User: The target is the bacterial nucleoid-associated protein FTT_0810c: MNFDMSKLMQQAQKMQEQMKKAQQERENMEVIGESGAGLVTVTMTGKYDVKSVSIDNSLMSEDKEILEDLIAAAVNSAVKKVEENSTASSDIYKMAKDAGIDLPSGINFPFK

The starting nanobody is: QWQLVESGGGLVQAGGSLRLSCTASGFAVRDNDIAWYRQTAGNEREWVAFIISSGAPRYAKSVKGRFTISRDNAKNTVYLQMNSLKPEDTAVYYCATMERIPGKGGKKHWGQGTPVTVSS

Predicted structure:
Amino acid sequence: MNFDMSKLMQQAQKMQEQMKKAQQERENMEVIGESGAGLVTVTMTGKYDVKSVSIDNSLMSEDKEILEDLIAAAVNSAVKKVEENSTASSDIYKMAKDAGIDLPSGINFPFK
Amino acid sequence: QWQLVESGGGLVQAGGSLRLSCTASGFAVRDNDIAWYRQTAGNEREWVAFIISSGAPRYAKSVKGRFTISRDNAKNTVYLQMNSLKPEDTAVYYCATMERIPGKGGKKHWGQGTPVTVSS
Repeated sequence: MNFDMSKLMQQAQKMQEQMKKAQQERENMEVIGESGAGLVTVTMTGKYDVKSVSIDNSLMSEDKEILEDLIAAAVNSAVKKVEENSTASSDIYKMAKDAGIDLPSGINFPFK
Repeated sequence: QWQLVESGGGLVQAGGSLRLSCTASGFAVRDNDIAWYRQTAGNEREWVAFIISSGAPRYAKSVKGRFTISRDNAKNTVYLQMNSLKPEDTAVYYCATMERIPGKGGKKHWGQGTPVTVSS
């Protein structure tokens, strides 16, 4: 048997390339958080950048506390969707399987 | 398929009461925010009240203290109890919700509306 180190290095490089691609896809994805049955919506990227906020016109004459509550809830809704849609554990299981590594379910990677 | 059906509208004298119902199919009202809107002739729909899946209900200034939103999870229905009705409450009342579609954002669903007329 004249080698296994080279094959191991190739599998590691492939996994690294797939992780980089998955990172770029997560950063480019968009989610919509919402509150009050759509009275406030927030468009957020996988990098947690807010691209836009939409507020129903009828809220503009209401007490500001209602708007503040709805904005906070919509932002939190978007954050949860980014975390749910990242599917980091799903992506990492696929990358590990392609590289021949077996991972337990429920492993999460840091997002930063 | 997400659907909302309003009922309970009608003609009532000022000072009277009506209870509107919004019955959902395709999703559970306990898991989703539901809002009531109303629309007068020639105007855009305006928000009236909402109930969030994990929070307290909220009301527009024009109806606070007179209207109450509630839900019955067993009947999969949200109610709008309207008391001390005024002629300016005359409108078509709609319920609405937002379907959260993973990775694609939200889709707003409206009922067909139920008309309410408050005579002076």

Where do they meet?

Model: The site centers on the target's Gly36-Ala37-Gly38 loop, its flanking strands and nearby helices. Binder Trp47 and Phe50 cover target Leu39 and Ile66, while binder Arg58, Lys61 and Arg100 pair with target Asp69, Asp63 and Glu34, respectively. Numbering is sequential along each chain, without an antibody scheme. All structures are models, and the binding effects are computed from them, not measured.

User: What does M98H do?

Model: Met98, in the binder's CDR3, lies against target Glu34, Ala37 and Gly38. Histidine is predicted to weaken binding, so the start remains the reference, the best design so far. No reliable pose emerges, but a rigid, polar ring may fit this loop less well than flexible methionine.

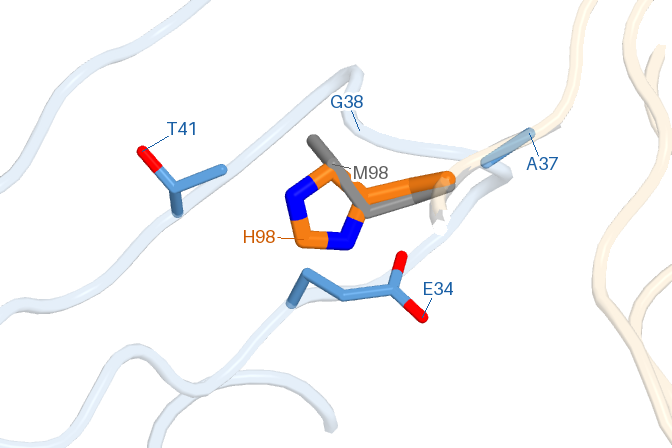
M98H beside target Glu34, Ala37 and Gly38, with the old side chain gray, the new one orange and target residues blue. Here and below, any dashes link polar atoms that lie close in one sampled model; some don't hold up in repeat predictions, and the text doesn't count them.

User: What about M98E with G106L?

Model: Met98 rests on that loop, while Gly106, also in CDR3, has no steady partner. This candidate is predicted to weaken binding too. Its placement is uncertain; target Glu34 might repel the glutamate, though this pair alone cannot assign blame.

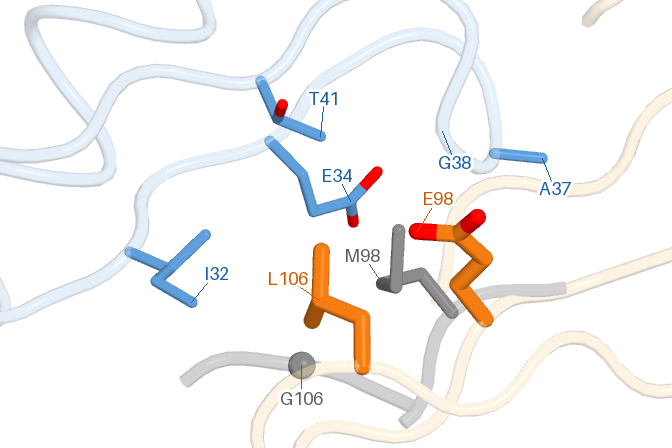
M98E and G106L with target Ile32, Glu34, Ala37 and Thr41.

User: And A96V?

Model: Ala96, at the base of CDR3, grazes target Ala37. Predicted binding is essentially unchanged, and alanine stays. Valine makes the same marginal contact, apparently adding little useful surface.

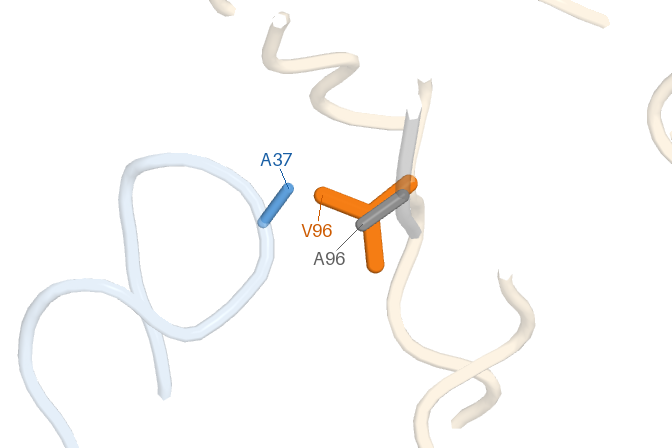
A96V near target Ala37.

User: How do I34V and F50W fare?

Model: Ile34 in CDR1 just reaches target Ala37, and Phe50 in CDR2 sits against target Gly36, Leu39, Ile66 and Leu70. Together the changes are predicted to weaken binding. There is no dependable pose, but tryptophan may be too bulky for this hydrophobic patch, or valine may disturb the binder's core.

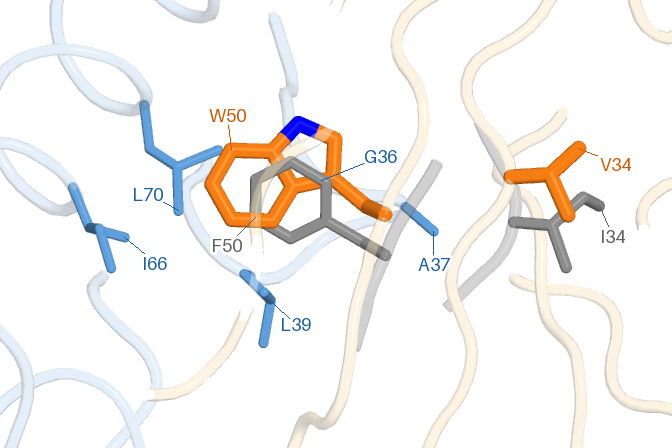
I34V and F50W with target Ala37, Leu39, Ile66 and Leu70.

User: What about G106L alone?

Model: Binder Gly106 has no side chain to offer the target. Leucine is predicted to strengthen binding greatly, and this candidate becomes the reference. Leu106 settles against target Ile32, Glu34 and Thr41, probably burying more nonpolar strand surface. Binder Arg100 trades its salt bridge for a hydrogen bond to the target's Ile32 backbone. This points to M98E as the liability in the earlier pair.

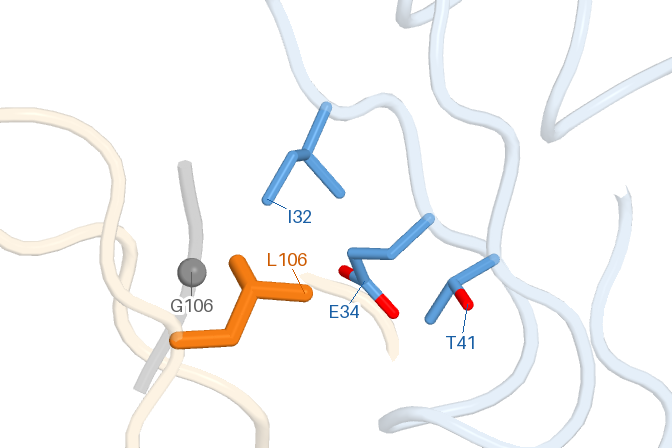
G106L with target Ile32, Glu34 and Thr41.

User: What happens on adding F50P and M98K?

Model: Binder Phe50 covers the hydrophobic patch, and Met98 the target loop. The pair is predicted to weaken binding sharply. No pose is trustworthy, but proline could strip away aromatic packing and distort its strand, while lysine may bury a charge.

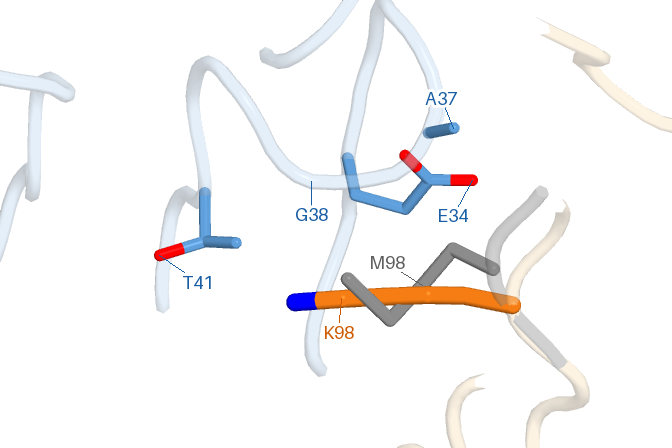
M98K with target Glu34, Ala37 and Gly38.

User: And F50R with K104F?

Model: Binder Phe50 touches target Leu39, Ile66 and Leu70; Lys104 in CDR3 has no lasting contact. Much weaker binding is predicted. The model gives no clear placement, though charged arginine would plausibly suit those nonpolar neighbors poorly. The share due to K104F is unknown.

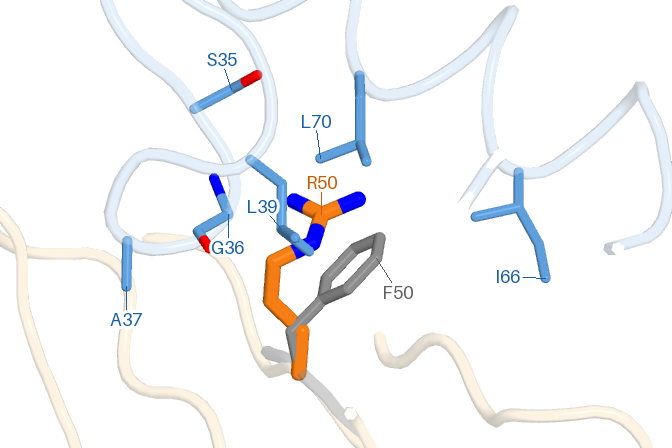
F50R with target Leu39, Ile66 and Leu70.

User: What do M98Y and R100F do?

Model: Binder Met98 meets the loop, while Arg100 touches target Ile32 and Lys81. These changes are predicted to weaken binding severely. The pose is unresolved; two aromatic rings may crowd the site, and phenylalanine's side chain cannot donate a hydrogen bond.

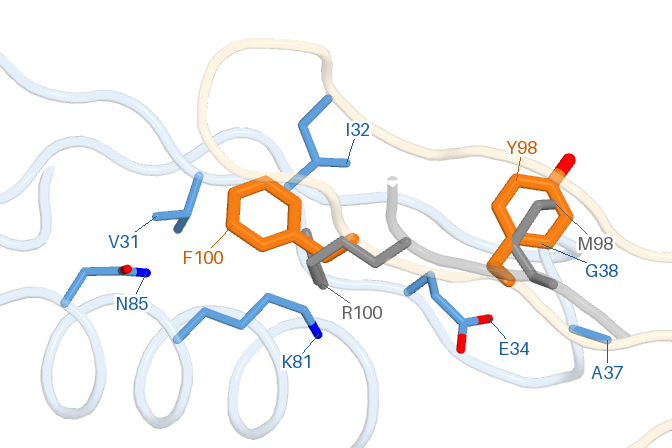
M98Y and R100F with target Ile32, Glu34, Ala37 and Lys81.

User: How about M98A and R100D?

Model: The same contacts are at stake, with binder Arg100 close to the like charge of target Lys81. Predicted binding holds about level, so the reference stands. Ala98 still touches target Glu34 and Ala37 but loses Gly38, and Asp100 forms a salt bridge with target Lys81. Better charge pairing may offset reduced packing.

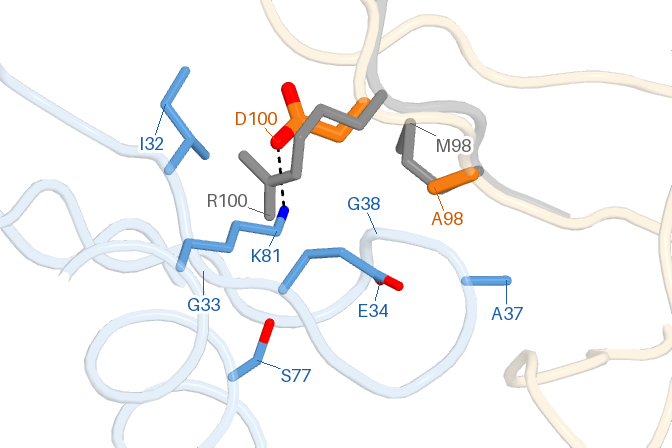
M98A and R100D with target Glu34, Ala37 and Lys81.

User: What about I52L with K104G?

Model: Ile52 in CDR2 brushes target Gly36 and Leu70, and binder Lys104 has no stable partner. This candidate is predicted to strengthen binding substantially and becomes the reference. Leu52 additionally skims target Ala73, while Gly104 stays unengaged. Binder Trp47 gains a hydrogen bond to target Ser58, and binder Arg100 shifts back to target Glu34. These modest differences do not explain so large a gain, and neither change can be credited alone.

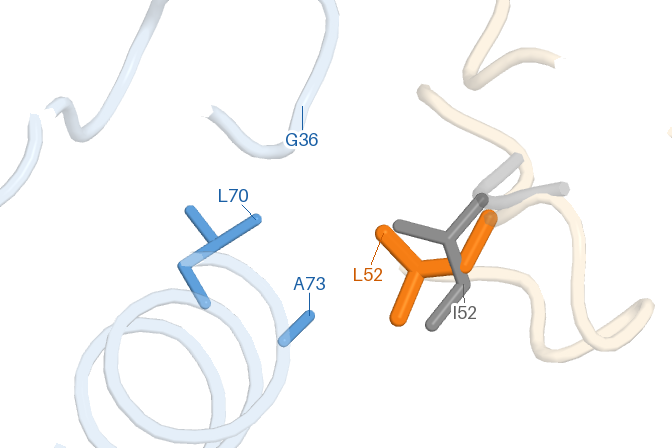
I52L with target Gly36, Leu70 and Ala73.

User: And F50V with P102E?

Model: Binder Phe50 spans target Gly36 and the hydrophobic patch; Pro102 in CDR3 lightly touches target Lys81. The prediction is weaker binding. Val50 keeps only target Gly36, Glu102 finds no steady partner, and the bonds from binder Trp47 to target Ser58 and binder Lys64 to target Asp63 disappear. Valine is probably too short to reach the patch.

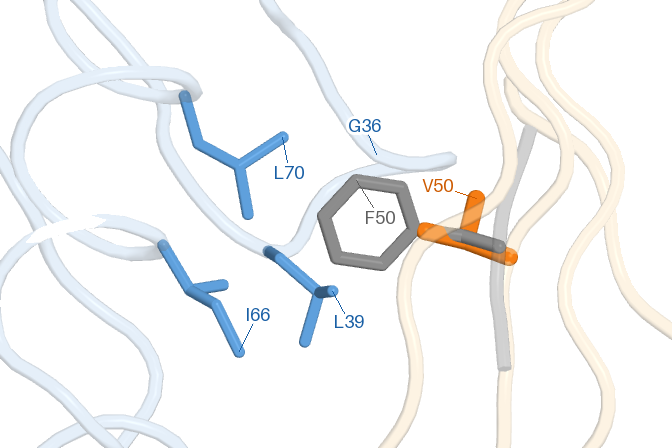
F50V with target Gly36, Leu39, Ile66 and Leu70.

User: How does M98E fare with R100D?

Model: Binder Met98 contacts target Glu34 and Ala37, and Arg100 forms a salt bridge with that same glutamate. The combination is predicted to weaken binding. Asp100 pairs with target Lys81, but Glu98 lies beside target Glu34, where repulsion likely outweighs that attraction.

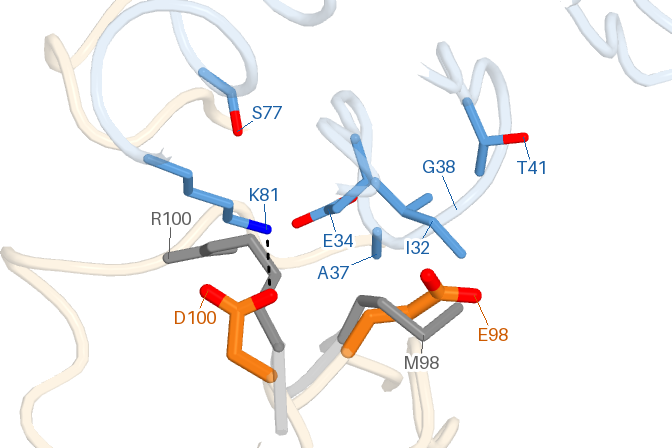
M98E and R100D with target Glu34, Ala37 and Lys81.

User: What about P102E alone?

Model: Binder Pro102 has only its glancing contact with target Lys81. Binding is predicted to stay much the same, and the change is not kept. Glu102 again holds no contact, which suggests F50V caused the loss when they were paired.

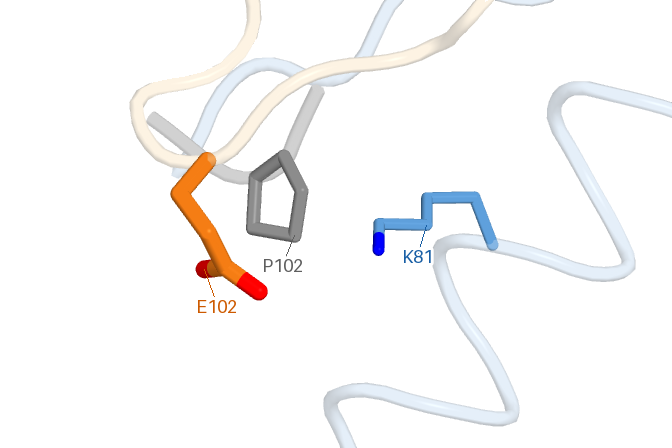
P102E with target Lys81.

User: What do A56I and R100T do?

Model: Ala56 in CDR2 has no regular contact, while binder Arg100 pairs with target Glu34. The changes are predicted to strengthen binding, making this candidate the reference. Ile56 grazes target Asp69, and Thr100 rests against target Lys81 and hydrogen-bonds to it. A short, neutral polar group may suit that lysine better than arginine does, though neither change is isolated.

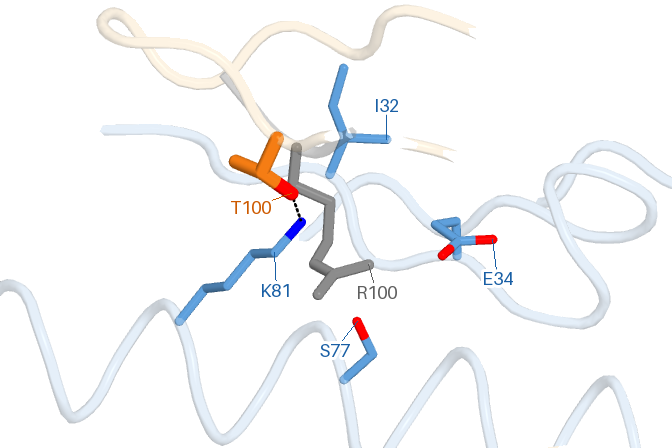
R100T with target Ile32, Glu34 and Lys81.

User: And R58D with M98E?

Model: Arg58 in CDR2 touches target Ile66 and forms a salt bridge with target Asp69; binder Met98 meets target Glu34 and Ala37. This pair is predicted to weaken binding. Packing persists, but Asp58 faces target Asp69 and Glu98 faces target Glu34, suggesting repulsion at both places. The hydrogen bond to target Ser58 also goes.

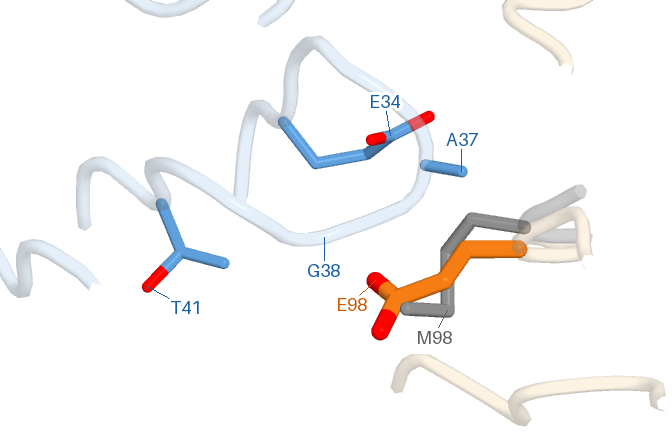
M98E with target Glu34, Ala37 and Gly38.

User: How about D33Q with R58H?

Model: Asp33 in CDR1 hydrogen-bonds to the target's Gly36 backbone near acidic Glu34, and binder Arg58 pairs with target Asp69. Weaker binding is predicted. Gln33 bonds to the backbone of target Glu34 and Gly36, while His58 replaces the salt bridge with a hydrogen bond. Losing that charge pair may cost more than glutamine gains.

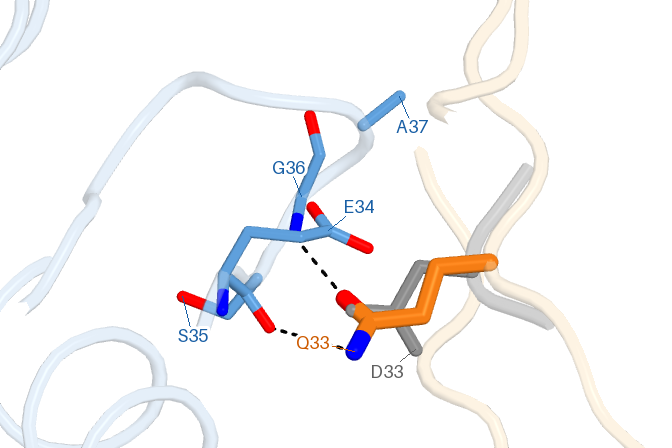
D33Q with target Glu34, Ser35 and Gly36.

User: Which candidate ranks highest overall?

Model: The one carrying I52L, A56I, R100T, K104G and G106L, which is predicted to bind far more strongly than the start: QWQLVESGGGLVQAGGSLRLSCTASGFAVRDNDIAWYRQTAGNEREWVAFILSSGIPRYAKSVKGRFTISRDNAKNTVYLQMNSLKPEDTAVYYCATMETIPGGGLKKHWGQGTPVTVSS

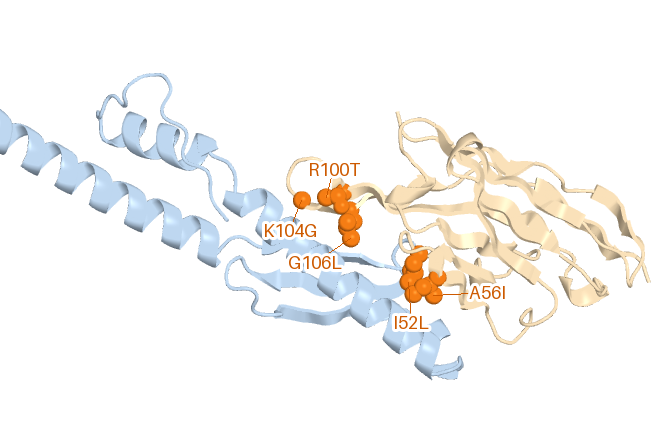
The final complex, with the target pale blue, the binder pale orange and side chains that differ from the start as orange spheres.

User: What does this target want from a binder?

Model: The predictions favor hydrophobic cover in two places: binder Trp47 and Phe50 over the target patch around Leu39 and Ile66, and binder Leu106 against target Ile32. Around these, they favor positive side chains facing acids, with binder Arg58 at target Asp69, and binder Lys61 and Lys64 at target Asp63.

Methionine suits binder position 98, although alanine is tolerated alongside Asp100. Short, polar Thr100 is favored together with Ile56, as is Leu52 with Gly104, but the evidence covers only those pairs. The predictions argue against charges or rings at binder position 98, replacing Phe50, and giving up the positive charge at 58, though most of those changes also came in pairs.